Side-chain edits to a nanobody against an Asgard DUF371 protein

The site on this DUF371 domain-containing protein from the Asgard group mixes aliphatic side chains on β-strands with charged residues and polar loops. A binder has to cover the nonpolar surface without stranding the polar groups beside it. All structures and binding changes here come from a predictive model, and none is measured in the laboratory.

Target sequence: MSMIRVIFSARGHENILSTHKSTMELTKEDYLTTAGTCIVGVRCSIALNDLSEEVLYIATKRATVIELEMRSGNIKEIVIGHGSPGLTYKDSVSMVARTSGYECDRTLMVGADKAAADLSRKFIDRIARSDVEIDCELRFLTGS

Starting nanobody: EVQLVESGGGLVQAGGSLRLSCVASGIDFMRFLAAWYRQPPGNERDWVATIASKRAYYADSVKGRFTVSRDNAKNTLYLQMNSLEPEDTATYYCWDIRRMIWGQGTLVTVSS

The predicted pose of the binder on its target:
């Protein structure tokens, strides 16, 4: 039985819409237009390739539950998905939660219970402002 | 004190079915994050299935044959096992993922 925690930060942006129906994304980039409907945080302090080899090893197991918690002030959201053998964690810019099973270098988790559109509007309204802090935590949970 | 109790195991012929139950007591079961694992005789525990939020997902070896579900009012997790094979012989455990608590297990034996 084990849990690995990764604590990091992101920032809000005035152009966050959070309306994408199948994905949710955190990015290191500081630029966001309203075309980026999956992005819910910018200037993220990490990307997938900053995660350790131990984290990647666990993330490639379907049994691993992957939780992303995002908090700003008193409001939080939790996105829950799982690992998959095809995850690579090679991307240097973004982390993407996917409600589907699609795997690419940007994929953090598959089978996510929420996409951008599923996040509460109370949370989105808070973070759709420049420089709002978002305190983030990834949790990798296995029953090994 | 939180306890998880599995039941429903037994001896069944290949091709048969069983339904396992896992009842939580002491506090509400974690309604959205629970799993089934199994330990074949002389082997390590293997993951079987997880129910997370409103989604369930399965190990490749059981997909299409096993279904996990829950009854939140009864604090009960179920594992429906169909088309059982001798390779499914194991002690089956339920697991509360966030509390990291295991049940005591229920033995399933599948004879050829």
């Amino acid at each position: 039985m084990s849990m690995i925690r990764v604590i990091f930060s992101a920032r809000g942006h005035e152009n966050i819409l959070s309306t994408h129906k199948s994905t949710m994304e955190l990015t290191k980039e500081d630029y966001l237009t309203t075309a980026g409907t999956c992005i819910v945080g910018v200037r993220c302090s990490i990307a997938l390739n900053d995660l350790s080899e131990e984290v990647l090893y666990i993330a490639t197991k379907r049994a691993t539950v992957i939780e992303l918690e995002m908090r700003s002030g008193n409001i939080k959201e939790i996105v829950i998905g799982h690992g998959s053998p095809g995850l690579t964690y090679k991307d240097s810019v973004s982390m993407v939660a996917r409600t589907s099973g699609y795997e690419c270098d940007r994929t953090l988790m598959v089978g996510a219970d929420k996409a951008a559109a599923d996040l509460s509007r109370k949370f989105i309204d808070r973070i759709a402002r420049s420089d709002v802090e978002i305190d983030c935590e990834l949790r990798f949970l296995t029953g090994s | 004190e939180v306890q998880l109790v599995e039941s429903g195991g037994g001896l069944v012929q290949a091709g048969g079915s069983l339904r396992l139950s896992c009842v939580a007591s002491g506090i509400d079961f974690m309604r959205f994050l629970a799993a089934w694992y199994r330990q074949p005789p002389g082997n390590e525990r293997d993951w079987v299935a997880t129910i997370a939020s409103k989604r369930a997902y399965y190990a490749d070896s059981v997909k299409g044959r096993f279904t996990v579900s829950r009854d939140n009012a009864k604090n009960t997790l179920y594992l429906q096992m169909n088309s059982l094979e001798p390779e499914d012989t194991a002690t089956y455990y339920c697991w509360d993922i966030r509390r990291m608590i295991w049940g005591q297990g229920t033995l399933v034996t599948v004879s050829s």

Numbering is sequential along each chain rather than by an antibody scheme. In the starting framework, Y37 hydrogen-bonds to the backbone of target G143, W47 rests against target R62 and A63, and D60 forms a salt bridge with target R62. Binder W95 and W102 meet target M1 and G143. Each step edits the current lead, initially this starting design.

Step 1. I97->V shortens a CDR3 residue lying against target V65 and L141. The edit is expected to enhance affinity and is carried forward. Valine keeps both partners, while binder S53 loses its hydrogen bond and packing with target D113. The smaller side chain may sit more comfortably, although the contacts do not explain the gain.

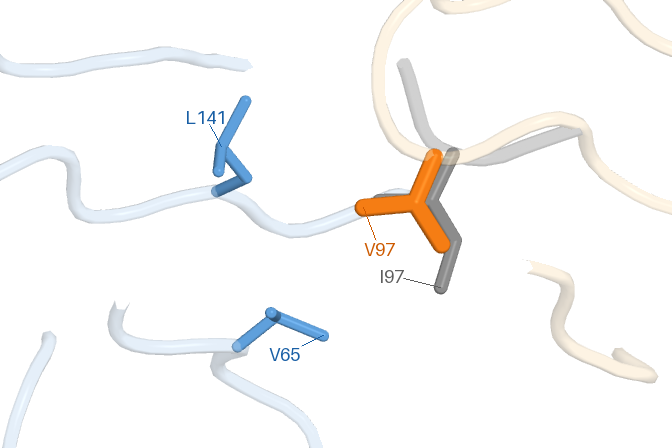
I97->V beside target V65 and L141, with the old side chain gray, the new one orange and target residues blue. Throughout, dashed lines are the polar contacts of just the one model drawn; the text goes by what most predictions agree on, which may be fewer bonds.

Step 2. L33->P in CDR1 and Y57->L in CDR2 accompany V97->I and R98->H in CDR3. The old residues meet target I80, H82, V65/L141 and E67, respectively. The calculation strongly disfavors the set. Those partners remain and P33 adds target V65, but the salt bridge to target E67 becomes a hydrogen bond, and binder R55 loses its bond to target A112. Undoing step 1 may contribute, as may proline's backbone constraint.

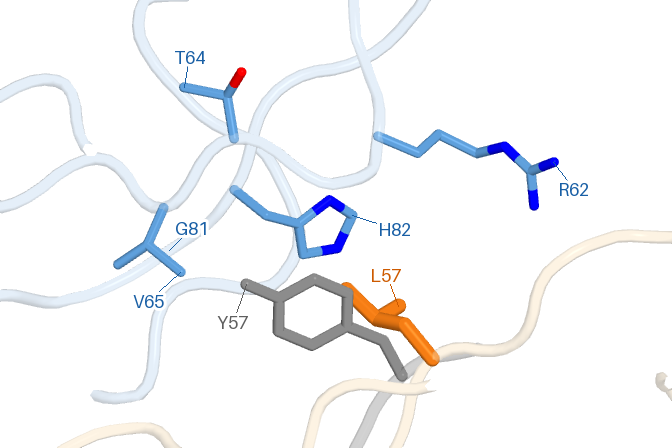
Y57->L with target R62, V65 and H82.

Step 3. R55->I, Y57->F and R98->M come together. R55, in CDR2, bonds to the backbone of target T99 and A112, Y57 touches target H82, and R98 pairs with target E67. Binding is predicted to be greatly impaired. F57 keeps its partner, I55 lies against target D113, and M98 only grazes the target. Losing both arginines' polar contacts at once is a plausible cause.

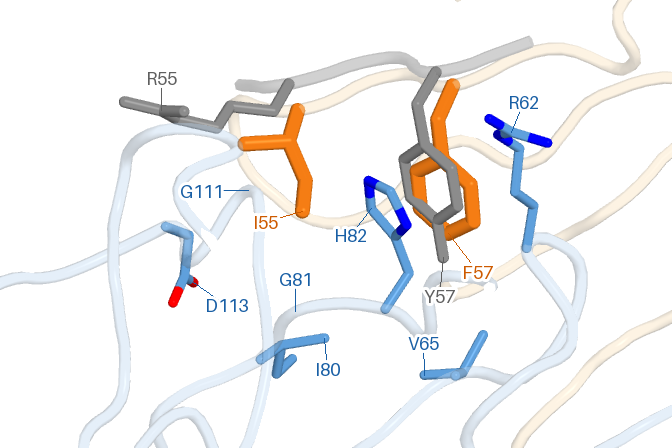
R55->I and Y57->F with target H82, G111 and D113.

Step 4. K54->R alters a CDR2 residue with no persistent target contact. Predicted binding is essentially unchanged, and the edit is not kept. Arginine bonds to the backbone of target D113, perhaps gaining little over hydration by water.

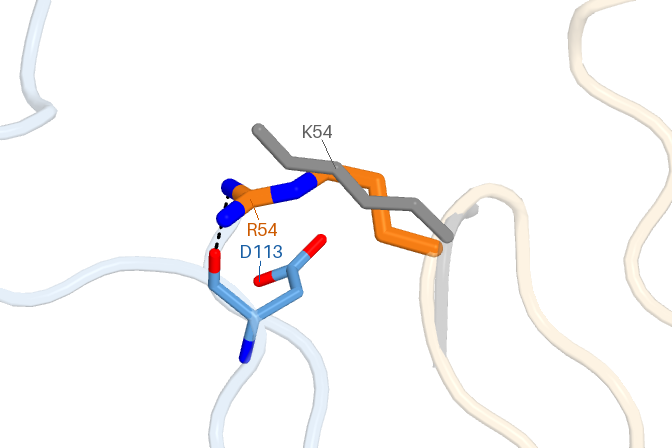
K54->R beside target D113.

Step 5. T50->W, R55->Q and V97->L replace a CDR2 threonine grazing target V65, the backbone-binding arginine, and the valine on target V65 and L141. The variant underperforms badly in silico. It cannot be placed reliably, so its contacts are unknown. Larger residues at 50 and 97 may crowd the interface.

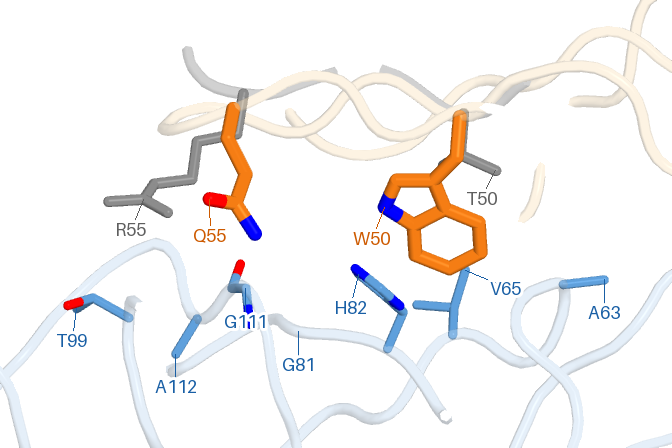
R55->Q and T50->W, laid onto the current lead's pose, with target V65, H82, T99 and A112.

Step 6. L33->V, R55->K and V97->I change residues touching target I80, T99/G111/A112 and V65/L141, respectively. They are expected to reduce affinity. V33 shifts to target V65, and K55 keeps the backbone bonds but loses arginine's packing. That loss and the return of isoleucine may outweigh a restored bond between binder S53 and target D113.

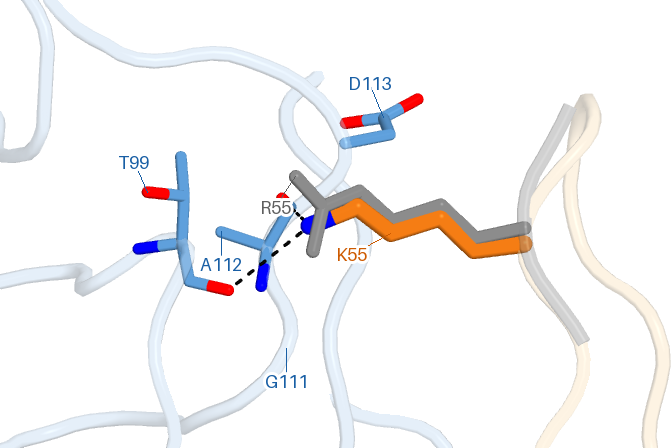
R55->K with target T99, G111, A112 and D113.

Step 7. L33->V, R55->L, R98->L and M100->W replace the leucine on target I80, the arginines bonded to target T99/A112 and E67, and a CDR3 methionine on target M1, S2 and M3. The combination is predicted to be damaging. V33 and L98 touch target I80 and W100 adds target L141, but L55 disengages. The extra nonpolar contact apparently fails to repay the lost polar bonds.

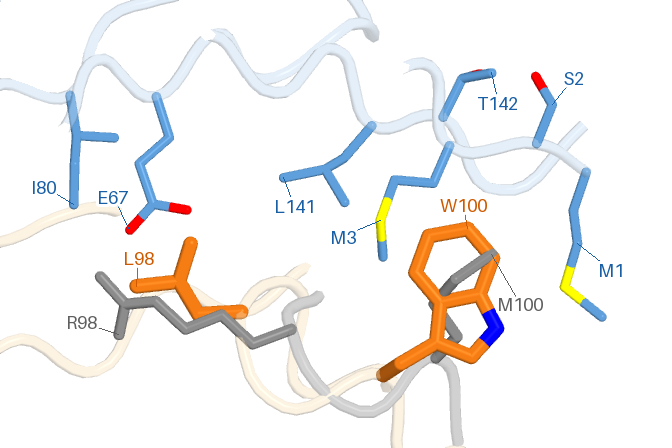
M100->W and R98->L with target M1, M3, E67, I80 and L141.

Step 8. A52->R lengthens a CDR2 residue that makes no lasting target contact. This is strongly disfavored by the calculation, and no reliable binding geometry emerges. Arginine may bring an unpaired charge too near nonpolar target I80.

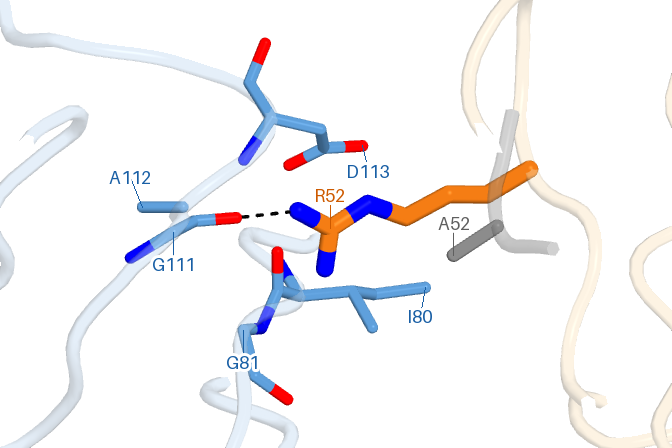
A52->R with target I80, G81 and D113.

Step 9. T50->L replaces the threonine that lightly brushes target V65. Predicted affinity falls sharply, and the binder's placement is uncertain. Together with step 5, this suggests that position 50 has little room for a larger side chain.

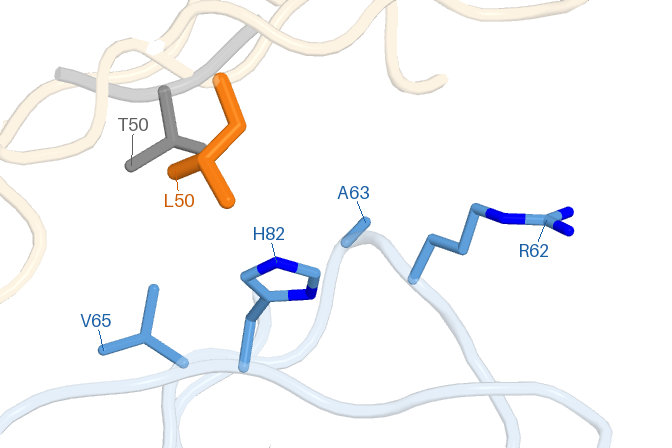
T50->L with target R62, A63, V65 and H82.

Step 10. L33->F, S53->L, R55->K and R98->K are combined. S53, in CDR2, has no regular partner, while the others meet target I80, T99/G111/A112 and E67. The set is predicted to impair binding severely. F33 spreads onto target V65 and G81, L53 skims target D113, and K55 retains only the bond to target T99. K98 keeps the salt bridge but approaches positively charged target R139. Bulk at 33 or reduced contact at 55 could be responsible.

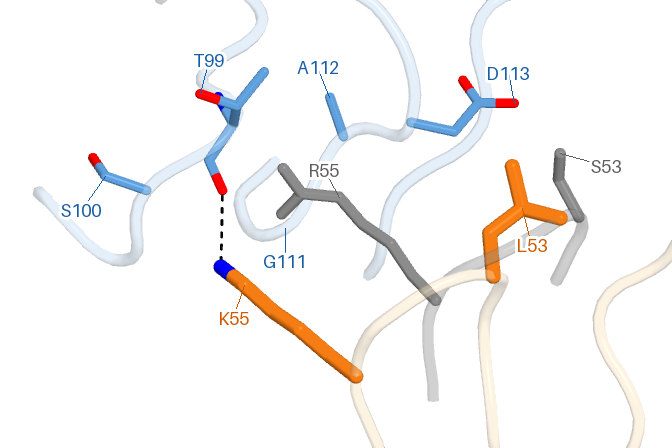
R55->K and S53->L with target T99, A112 and D113.

Step 11. A52->F, S53->T and Y57->V all fall in CDR2, and of the old residues only Y57 has a steady partner, target H82. The variant outperforms in silico and becomes the current lead. F52 covers target I80, G81 and H82, V57 retains target H82, and T53 stays free. Binder R55 loses its backbone bonds to target T99 and A112, bonding instead to target H82 and G111. The new aromatic packing is a likely benefit, although no edit is isolated.

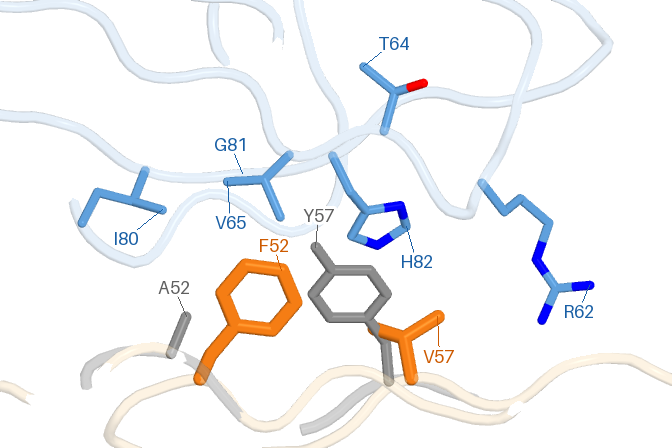
Y57->V and A52->F with target I80, G81 and H82.

Step 12. D28->T removes a CDR1 charge that has no target partner. It is predicted to be tolerated, without gain, and is not retained. T28 also stays clear, while binder L33 settles against target V65 and binder K63 nears like-charged target R62, shifts that may offset each other.

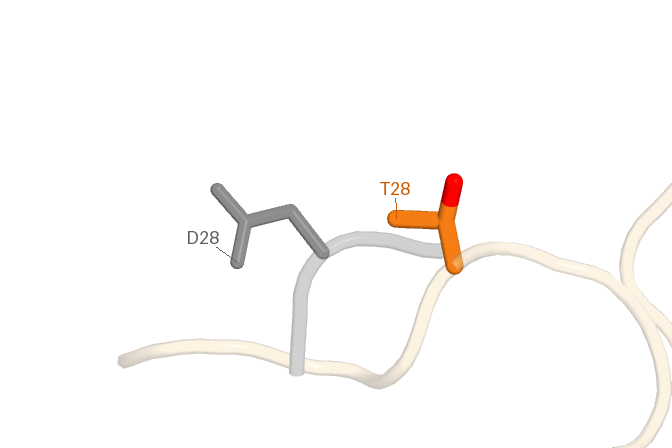
D28->T, with no target residue near enough to draw.

Step 13. K54->R is applied to the new lead, where lysine still lacks a stable contact. The calculation is indifferent, and lysine stays. Arginine finds no partner either, which probably explains the result.

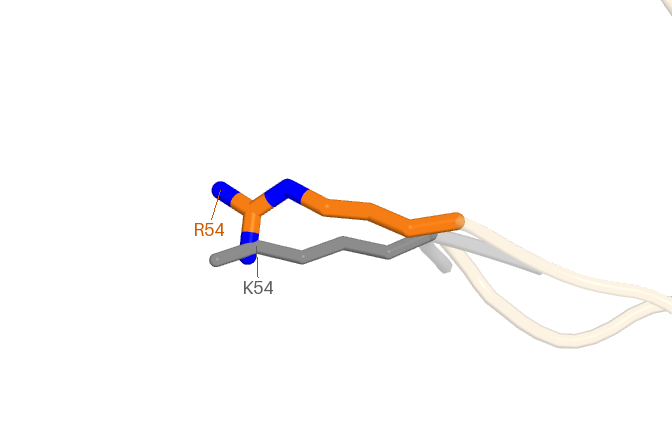
K54->R, with no target residue within drawing range.

Step 14. F29->V shrinks a CDR1 residue that does not engage the target. The edit is expected to reduce affinity. Valine makes no contact either, so any cause is presumably indirect, perhaps through loop shape.

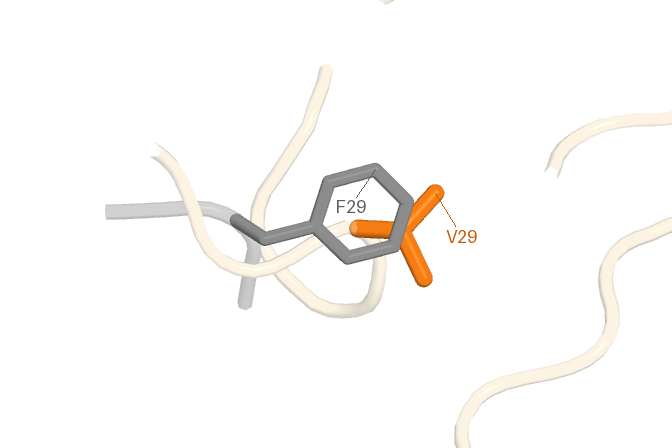
F29->V, with no target residue close enough to show.

Step 15. F29->V and K54->R, at positions without steady contacts, join R55->N, where arginine bonds to target H82 and the G111 backbone. The variant underperforms in silico. R54 reaches the backbone of target D113, but N55 holds nothing, probably because it is too short. F29->V alone could also account for the decline.

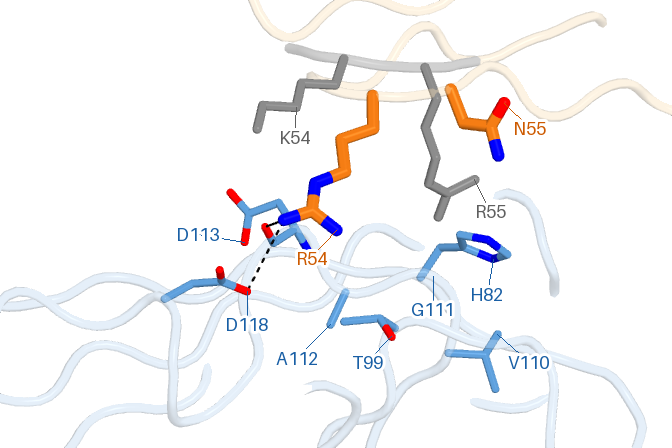
R55->N and K54->R with target H82, G111 and D113.

Step 16. F52->M, R55->Y, A59->V and R98->G are combined. F52 covers target I80 through H82, R55 bonds to target H82 and G111, A59 in CDR2 is free, and R98 pairs with target E67. The set is predicted to be tolerated, with no advantage, and the current lead stands. M52 and Y55 preserve their predecessors' contacts, V59 brushes target R62, and binder L33 gains packing against target I80. Glycine forfeits the salt bridge, which is therefore either dispensable or compensated here.

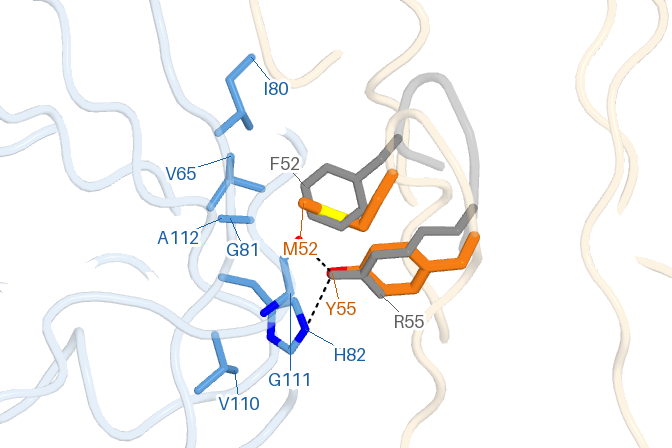
F52->M and R55->Y with target I80, G81, H82 and G111.

Step 17. L33->V, R55->K, V57->Y and V97->I replace a leucine skimming target V65, E67 and I80, the arginine on target H82 and G111, and valines on target H82 and V65/L141. The calculation disfavors them. V33 only grazes target I80, K55 switches to the backbone of target T99 and A112, and Y57 adds a backbone bond to target R62. I97 keeps valine's partners. The contacts give no clear cause, though reversing step 1 may matter.

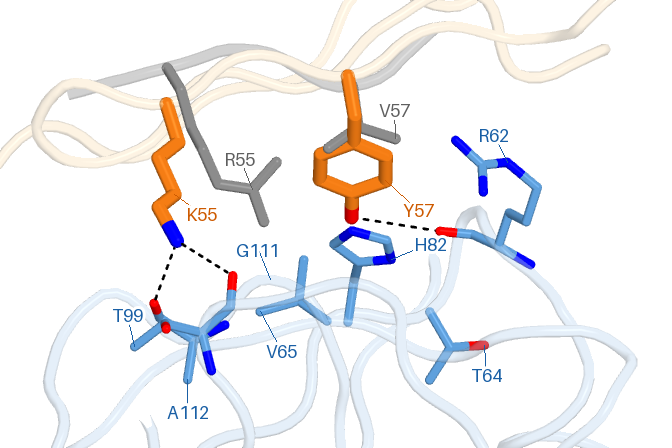
R55->K and V57->Y with target R62, H82, T99 and A112.

Step 18. D28->T, F29->V, F32->M and L33->V remodel CDR1. Of the four, only L33 reaches the target, lightly, at V65, E67 and I80. The set is predicted to be advantageous and is kept. V33 rests against target V65 and I80, while the other three remain unengaged. Binder R98 gains contact with target I80 but nears like-charged target R139. Because F29->V alone is disfavored, the benefit may come from the loop resettling as a whole.

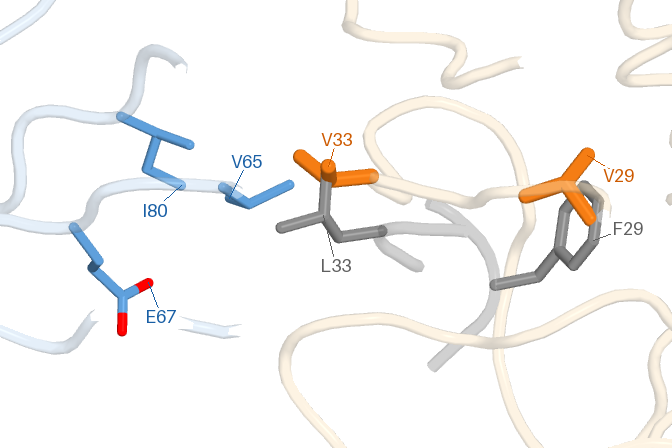
L33->V and F29->V with target V65, E67 and I80.

The step 18 design is the best overall, with a confidently modelled interface and far better predicted binding than the start. It carries I97->V, A52->F, S53->T, Y57->V, D28->T, F29->V, F32->M and L33->V.

Final nanobody: EVQLVESGGGLVQAGGSLRLSCVASGITVMRMVAAWYRQPPGNERDWVATIFTKRAVYADSVKGRFTVSRDNAKNTLYLQMNSLEPEDTATYYCWDVRRMIWGQGTLVTVSS

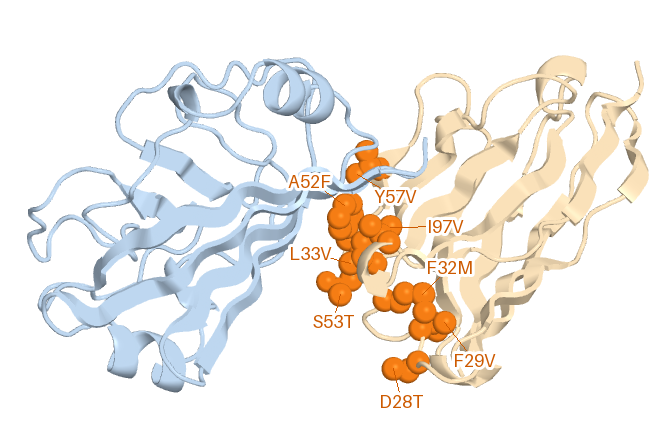
The final complex, with the target pale blue, the binder pale orange and side chains that differ from the start as orange spheres.

The predictions favor closely fitted nonpolar cover for target V65, I80 and L141. On the binder, this means valine rather than isoleucine at 97, valine at 33 within the remodelled CDR1, and phenylalanine or possibly methionine at 52 alongside valine at 57. Position 55 appears to suit arginine or tyrosine, both able to hydrogen-bond to target H82. Binder R98 pairs with target E67, although one combination does without it.

Binder Y37, W95, M100 and W102 hold the target's chain ends, while W47 and D60 engage target R62. Of these, only M100 is edited, and never alone, so their preferences remain open. The calculations argue against enlarging binder T50, placing arginine at 52, shrinking F29 by itself, or making both 55 and 98 nonpolar at once.